Shaping a minibinder against a Nocardia MarR-type protein

The target, an HTH marR-type domain-containing protein from Nocardia: MHVSEPQWLEPDEARTWRAYIDASRLLQGVMERQLSHDSGIGFADFEILVALSEAPDRRLRMADVADRIMTTRGGVSRALARLVRAGWAERVNCEDDGRGVWAVLTDAGWAKLVETAPGHVDTVRRQLFDALSPDEVGQLGDVLSRIVEHLDPAAAQRAAERSRT

The starting binder, 70 residues long: MSSLSPKSKRIYYFLEYKMKQEIEYFKANGGKGAPAVKRFFAMFFKVFGKEPDFRKLIEKYFEEFKELLQ

Folding the sequences together gives this model.
């Protein structure tokens, strides 16, 4: 840690930082608006539906959901409550070991995911990937993966394991 | 099939994508977890199988999965 003058960002670093922040905010807004308008759900809601659908038996512990979508347990709890009220998920206590609450995707939740996901994928393609060449997609993926590895190596490892077929 | 609405065709392709993914995950996991995959297909039949085109698609991939159990 420096105890003297801060090491200021170089001009290209400052431009990159601003571009990253702006792109992140714009993309998040586009995703939230699309999901809300088309499907009546939030982005966290959608992420939980996806995470559960990809889990064995469509179930994950609350902590595992939080890790998968990189948010707090409080945030997961609030989003899950919305999904439970809608009938798309349920909470199930673990009877065998008392290890807390499982989040389980219902059949209705699967139907909701199937109805929602194609439109969301179309939006991601139009709003991000259509702006990039194939080489740029690869470069962006590499850079972002290195950043995730730097910030949370355990999360990077879990993400890498999920993307392997 | 080609008579499905545009919305139903998108659903059809997404169902196909997810079933392929489930089977590929099963293969990559060394063929472990057959009961969970059977439950996955049972749920797909229950939720989506009322539409004949979806049912036929699900039957195709369920047969593929069963062949992997041999």
């Amino acid at each position: 840690m420096h105890v003297s003058e801060p090491q200021w960002l170089e001009p290209d670093e400052a431009r990159t930082w601003r571009a990253y922040i702006d792109a992140s905010r714009l993309l998040q807004g586009v995703m939230e608006r699309q999901l809300s308008h088309d499907s009546g759900i939030g982005f966290a809601d959608f992420e939980i539906l996806v995470a559960l659908s990809e889990a064995p038996d469509r179930r994950l512990r609350m902590a595992d959901v939080a890790d998968r979508i990189m948010t707090t347990r409080g945030g997961v709890s609030r989003a899950l409550a919305r999904l439970v009220r809608a009938g798309w998920a349920e909470r199930v206590n673990c009877e065998d070991d008392g290890r807390g609450v499982w989040a389980v995707l219902t059949d209705a939740g699967w139907a909701k995911l199937v109805e929602t996901a194609p439109g969301h994928v179309d939006t991601v393609r139009r709003q991000l990937f259509d702006a990039l060449s194939p080489d740029e997609v690869g470069q962006l993926g590499d850079v972002l993966s290195r950043i995730v590895e730097h910030l949370d190596p355990a999360a990077a490892q879990r993400a890498a394991e999920r993307s392997r077929t | 099939m080609s008579s499905l609405s545009p919305k139903s065709k998108r659903i059809y392709y997404f169902l196909e994508y997810k079933m392929k993914q489930e089977i590929e995950y099963f293969k990559a996991n060394g063929g472990k977890g057959a009961p969970a995959v059977k439950r996955f297909f049972a749920m797909f039949f229950k939720v989506f199988g009322k539409e004949p085109d979806f049912r036929k698609l699900i039957e195709k991939y369920f047969e593929e999965f069963k062949e992997l159990l041999q």

The site combines a helical face of the target, including Asp107, Trp110, Val114, Pro118 and Asp122, with nearby Glu54 and the loop residues Asp57 and Arg58. The binder's first helix lays Ile11, Phe14 and Leu15 against target Val114, while its second brings Phe40, Met43 and Phe44 to target Trp110. Salt bridges surround this hydrophobic centre.

All structures and binding effects here are inferred by computation, not observed. Each trial changes the current lead, initially the starting binder, and is compared with it. Residues numbered below 53 are the binder's, and the rest are the target's unless stated otherwise.

1. K18R with A36S is predicted to bind more strongly. On the first helix, Lys18 forms a salt bridge with target Glu54; Arg18 instead hydrogen-bonds to the side chain and backbone of Ser53, still lying against Trp110. On the second helix, Ala36 only grazes Asp57, whereas the Ser36 hydroxyl hydrogen-bonds to it. Either change may be responsible, and both are carried forward.

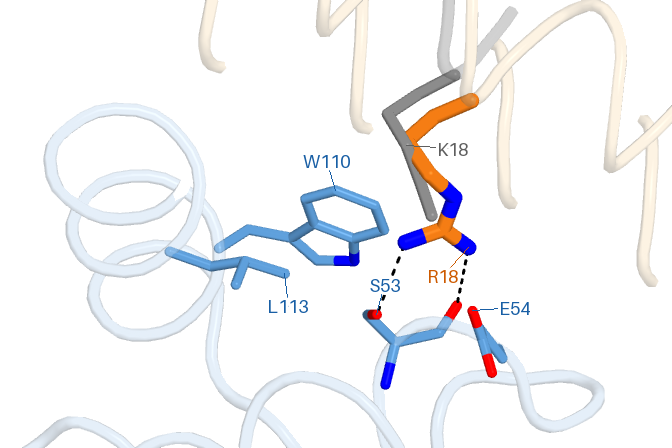
K18R beside target Ser53, Glu54 and Trp110, with the old side chain gray, the new one orange and target residues blue, as in all close-ups. Throughout, dashed lines are the polar contacts of just the one model drawn; the text counts only contacts that most of the models share.

2. With E24D, Y25H, M43Q and F44K, predicted affinity decreases sharply. The variant cannot be placed reliably on the target. In the lead, Glu24 and Tyr25 make little contact, but Met43 and Phe44 cover target Trp110, so putting an amide and a charge there is a plausible cause.

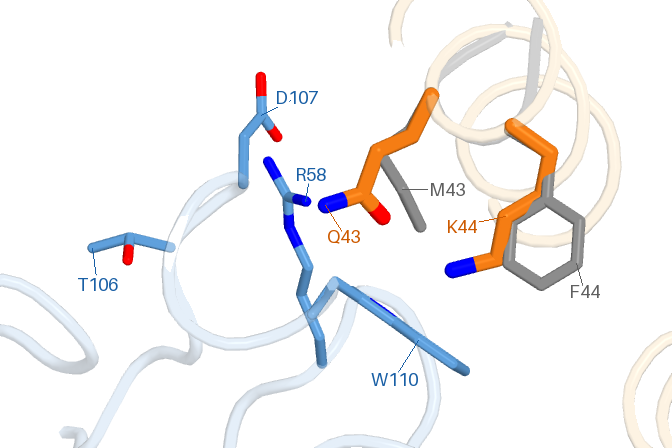
M43Q and F44K overlaid on the earlier pose, near target Arg58 and Trp110.

3. Variant Y25R with S36R behaves in the model as a badly compromised binder. Arg25 gains a hydrogen bond to the backbone of target Glu54, but Arg36 merely rests against Pro56 and Asp57, without serine's hydrogen bonds. A small donor may fit this loop better than a long cation.

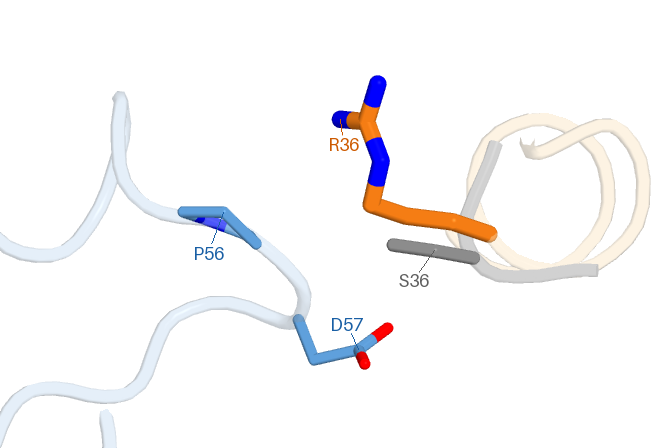
S36R beside target Pro56 and Asp57.

4. The predicted outcome for A28E with R39A is a loss. Ala28, on the first helix, sits against target Thr165, while Glu28 only brushes Ser163 and Arg164. Ala39, on the second, gives up arginine's salt bridge to Asp57. Neither lost contact is replaced.

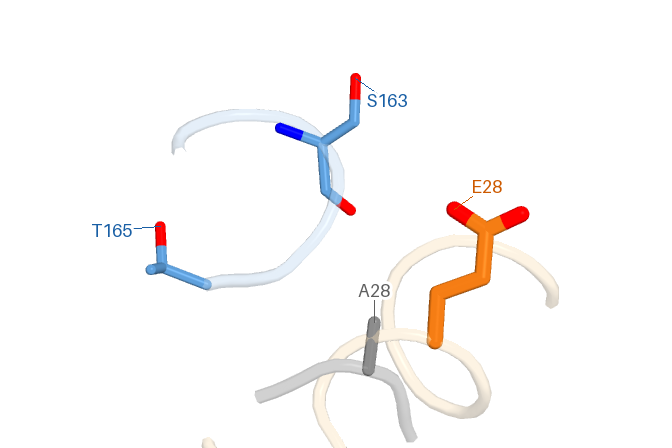
A28E near target Ser163 and Thr165.

5. Modelling R18F with R39L suggests much poorer binding. No dependable pose emerges. These hydrophobic side chains can supply neither Arg18's hydrogen bonds to target Ser53 nor Arg39's salt bridge to Asp57, which probably leaves that polar patch short of partners.

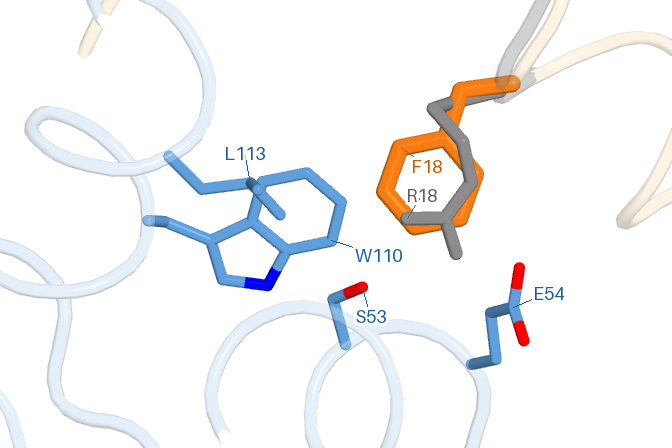
R18F overlaid on the earlier pose, near target Ser53, Glu54 and Trp110.

6. The I11A, F14E, Y25W and F44W variant probably binds far worse. Its position on the target is uncertain. In the lead, Ile11 touches Val114, and Phe14 spans Leu113, Val114 and Ala117. Shrinking one and charging the other would be expected to spoil this nonpolar fit, though the two bulky tryptophans may contribute.

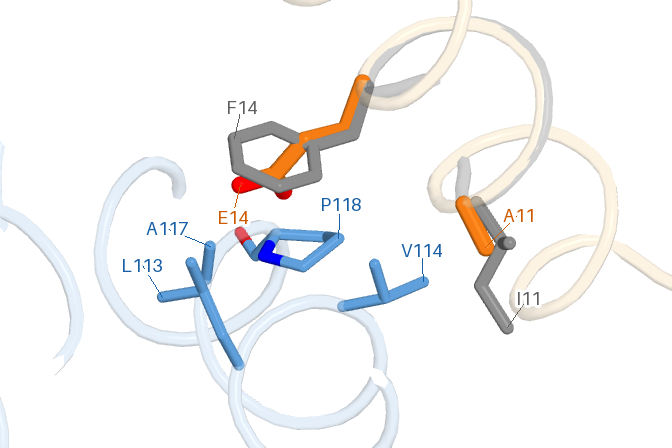
F14E and I11A overlaid on the earlier pose, near target Leu113, Val114 and Ala117.

7. R10I, Q21E, Y25D and F44Y together give much weaker predicted binding. Again the complex is poorly defined. Isoleucine cannot reproduce Arg10's salt bridge to target Asp122, and positions 21 and 25, which both skim Glu54 in the lead, become acidic and may repel it. Tyr44 adds a hydroxyl where phenylalanine meets Trp110, with unknown effect.

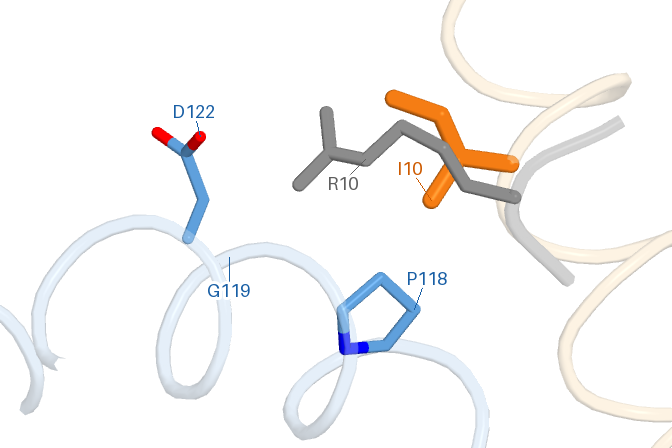
R10I near target Pro118 and Asp122.

8. Following R10K, R18W, K46R and F48A, computed affinity falls steeply. The model settles on no trustworthy arrangement. Positions 10 and 46 keep the positive charges that pair with target Asp122 and Asp107. Suspicion therefore falls on Trp18, which lacks arginine's multiple hydrogen-bond donors for Ser53, and Ala48, which removes a ring lying against Trp110, Ala111 and Val114.

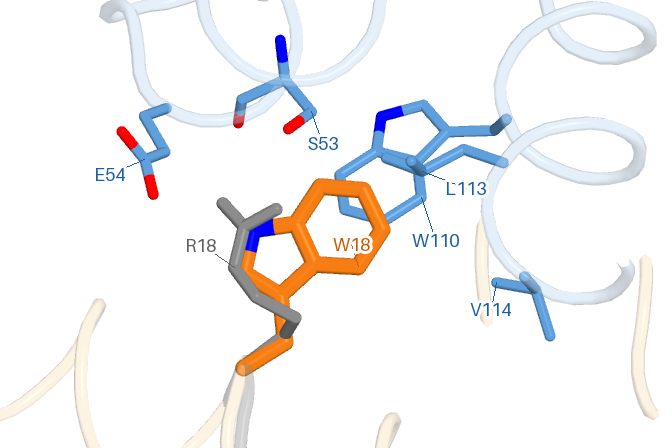
R18W overlaid on the earlier pose, near target Ser53, Glu54 and Trp110.

9. Variant Q21L, Y25A, F44Y and F48R is modelled as a greatly weakened binder. Leu21 and Ala25 make no lasting contact, and Tyr44 meets target Trp110 much as phenylalanine does. Arg48 abandons the patch covered by Phe48 and only grazes Glu115. Ile11 also leaves Val114 and Arg10 leaves Pro118, suggesting that the interface loosens more widely.

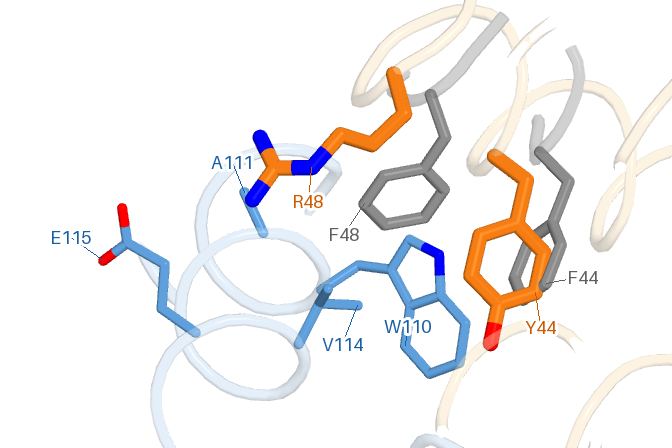
F48R and F44Y near target Trp110, Ala111, Val114 and Glu115.

10. For S5T, Q21R, Y25V and F48Q, the computed result is a large gain. Arg21 turns a glancing contact with target Glu54 into a salt bridge, and the compact Val25 settles against Thr165, which tyrosine only skims. At the end of the second helix, Gln48 trades phenylalanine's broader packing for a hydrogen bond and contact with Trp110. Loop position 5 stays off the interface. The credit cannot be divided, and all four changes enter the lead.

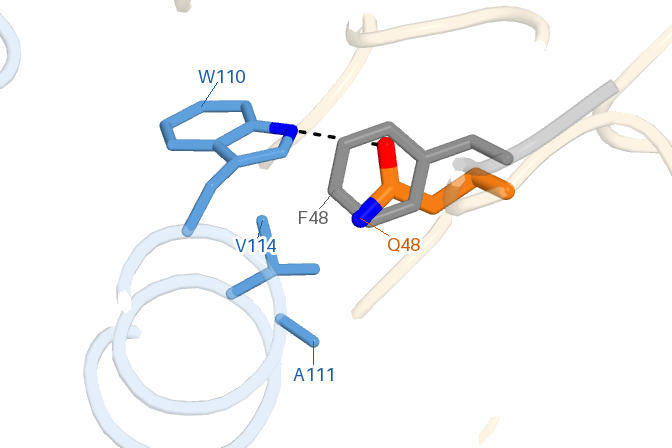
F48Q beside target Trp110, Ala111 and Val114.

11. Calculations on R39Q, M43Q, F44W and Q48S point to far poorer binding. No convincing complex is found. Gln39 lacks the charge to pair with target Asp57, and the other changes all surround Trp110: Gln43 is more polar than methionine, Trp44 is bulkier than phenylalanine, and Ser48 may be too short for glutamine's hydrogen bond.

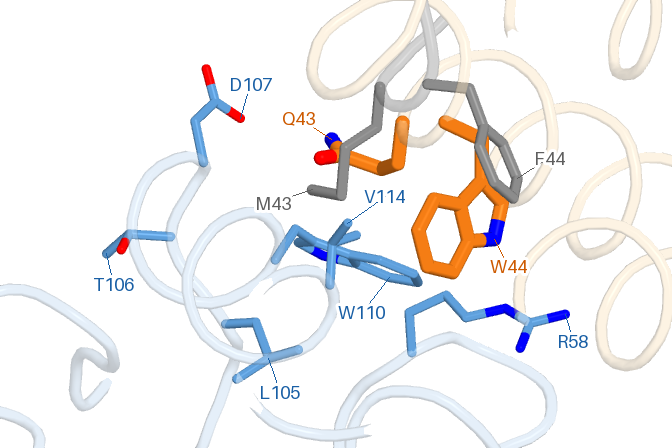
M43Q and F44W overlaid on the earlier pose, near target Arg58 and Trp110.

12. The I11V and R18K variant is expected to bind much worse. Valine, one carbon smaller, barely reaches target Val114. Lys18 stays against Trp110 but loses both kinds of hydrogen bond to Ser53, and the Arg21 salt bridge to Glu54 disappears too. Together with trial 1, this suggests that position 18 needs more than positive charge.

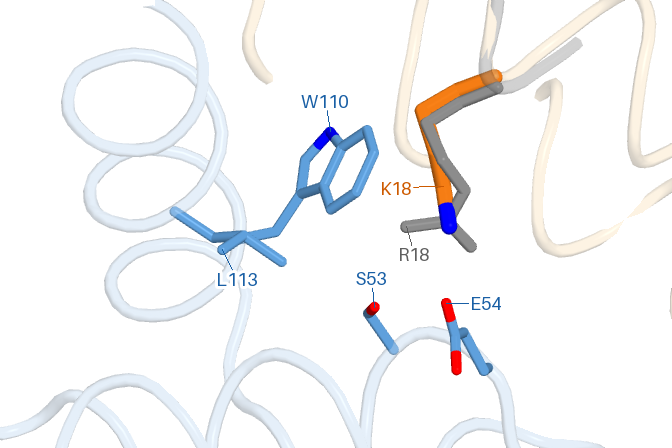
R18K near target Ser53, Glu54 and Trp110.

13. R10K with F44T comes out stronger in the prediction. Lys10 preserves arginine's contact with target Pro118 and salt bridge to Asp122. Thr44 replaces aromatic packing on Trp110 with a hydrogen bond, so this position need not be hydrophobic, and trial 2 cannot be read as a ban on polarity. Glu22 gains a salt bridge to Arg58, although Arg18 now lies near that like charge and Ser36 loses a backbone hydrogen bond to it. Both changes are kept.

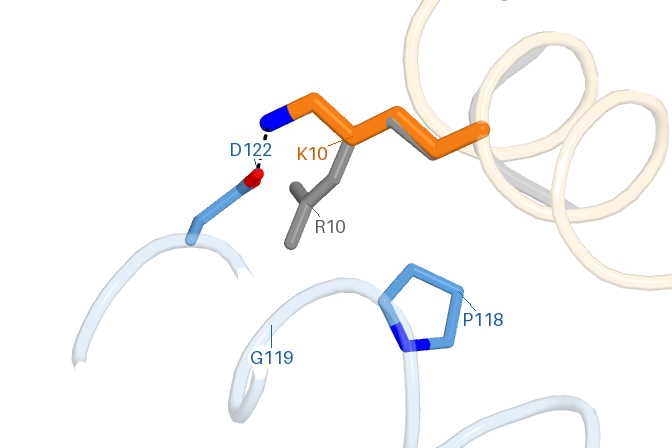
R10K beside target Pro118 and Asp122.

14. With I11K, F14Y, S36T and V47E, modelled affinity drops heavily. Lys11 adds a salt bridge to target Glu115, and Tyr14 extends to Pro118. However, Glu47 loses valine's contact with Trp110 and puts a negative charge beside Asp107. Thr36 bonds to the Asp57 side chain but lacks serine's bonds to its backbone and to Arg58, and Arg21 loses its salt bridge. These costs apparently outweigh the new contacts.

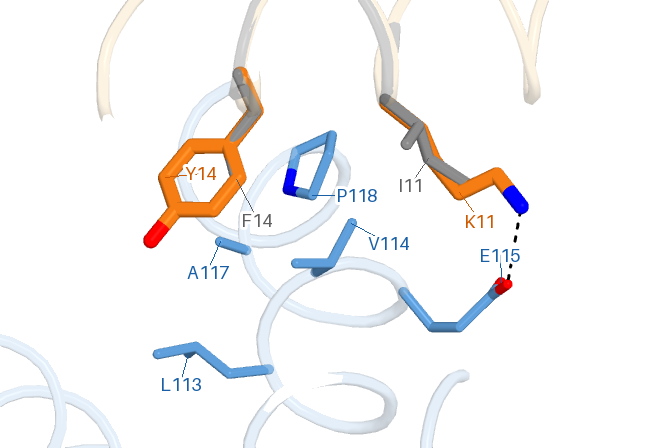
F14Y and I11K near target Val114, Glu115 and Pro118.

15. Variant R21K with E22P is computed to be a severely impaired binder. Its pose is unresolved. The lead uses these positions for salt bridges to target Glu54 and Arg58. Lysine keeps the charge at 21, but proline removes it at 22 and, lacking a backbone NH, may distort the first helix.

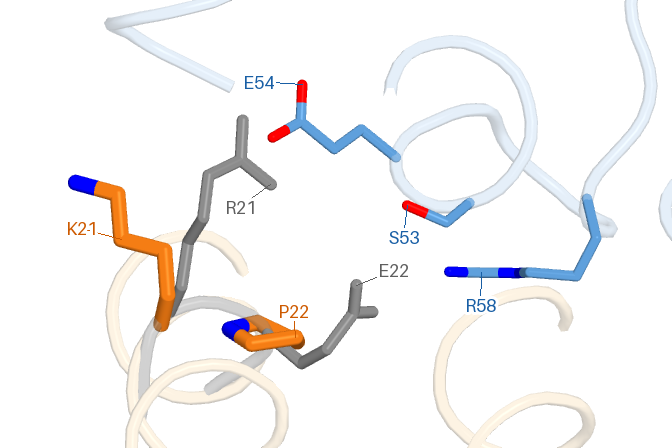
R21K and E22P overlaid on the earlier pose, near target Glu54 and Arg58.

16. The predicted outcome for V25L with D53E is a wash. Leu25 rests on target Thr165 as valine does, and the binder's own residue 53, on its third helix, has no steady contact as either acid. The lead is unchanged.

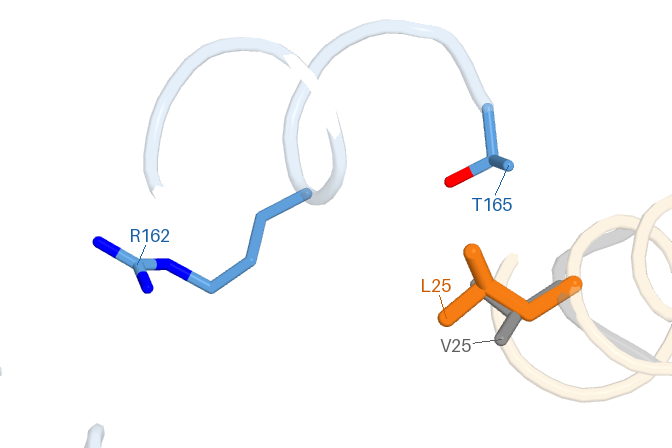
V25L near target Arg162 and Thr165.

17. Modelling R18E with V47I indicates far poorer binding. Glu18 still touches target Trp110 but cannot donate arginine's hydrogen bonds to Ser53. Ile47 keeps Asp107 and Ala111 while losing Trp110. The binder shifts, and Ser36 no longer bonds to Arg58. Relieving the like-charge pairing of Arg18 with Arg58 does not appear to compensate.

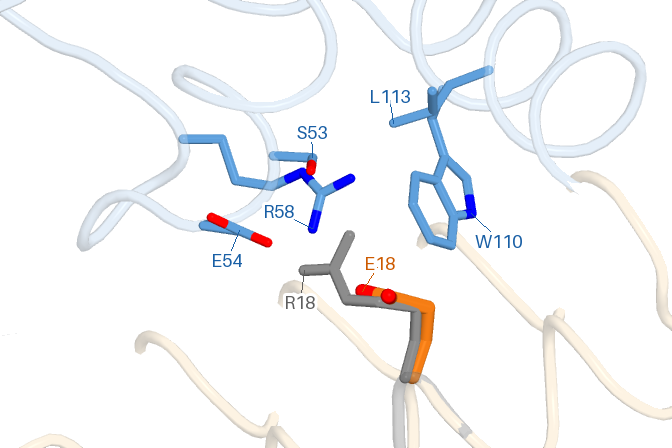
R18E near target Ser53, Glu54, Arg58 and Trp110.

18. The F14Y and V25T variant probably binds about equally well. Tyr14 retains target Val114 and Ala117 and adds Pro118, while Thr25, shaped much like valine, stays on Thr165. Tyrosine thus seems an unlikely culprit in trial 14. Neither change is adopted.

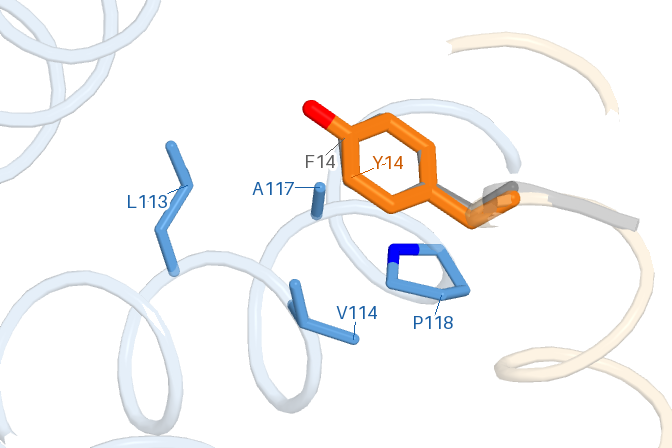
F14Y near target Val114, Ala117 and Pro118.

The best design comes from trial 13 and carries S5T, R10K, K18R, Q21R, Y25V, A36S, F44T and F48Q. Its interface is modelled with confidence, and it is predicted to bind far better than the starting binder.

Its sequence: MSSLTPKSKKIYYFLEYRMKREIEVFKANGGKGAPSVKRFFAMTFKVQGKEPDFRKLIEKYFEEFKELLQ

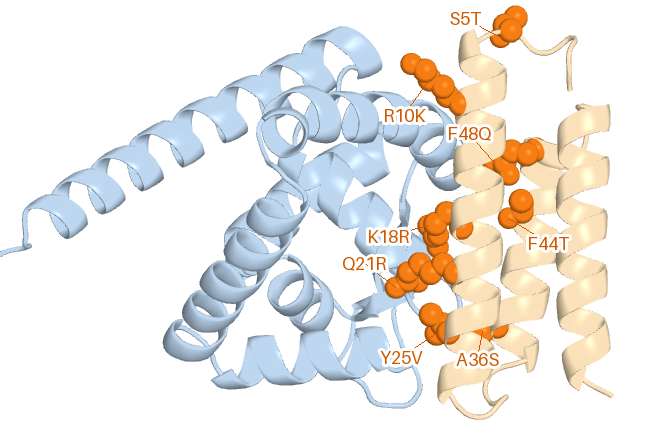
The final complex, with the target pale blue, the binder pale orange and side chains that differ from the start as orange spheres.

For this target, the predictions favor a hydrophobic centre with closely fitted polar partners around it, though every trial combines changes and so each preference is an inference. On the binder's first helix, Ile11, Leu15 and phenylalanine or tyrosine at 14 cover target Val114. Arg18 bonds to Ser53, Arg21 pairs with Glu54, Glu22 with Arg58, and a cation at 10 with Asp122. Valine, leucine or threonine at 25 suits Thr165.

On the second helix, the predictions favor Phe40, Met43 and Val47 against target Trp110, with Thr44 and Gln48 hydrogen-bonding to it. Ser36 and Arg39 hold the Asp57 loop, and Lys46 pairs with Asp107. They argue against replacing Arg18, Ser36 or Arg39, shrinking Ile11, making Met43 polar, enlarging the ring at 44, putting proline within the first helix, or placing acids against the nonpolar patch or beside target Glu54 and Asp107.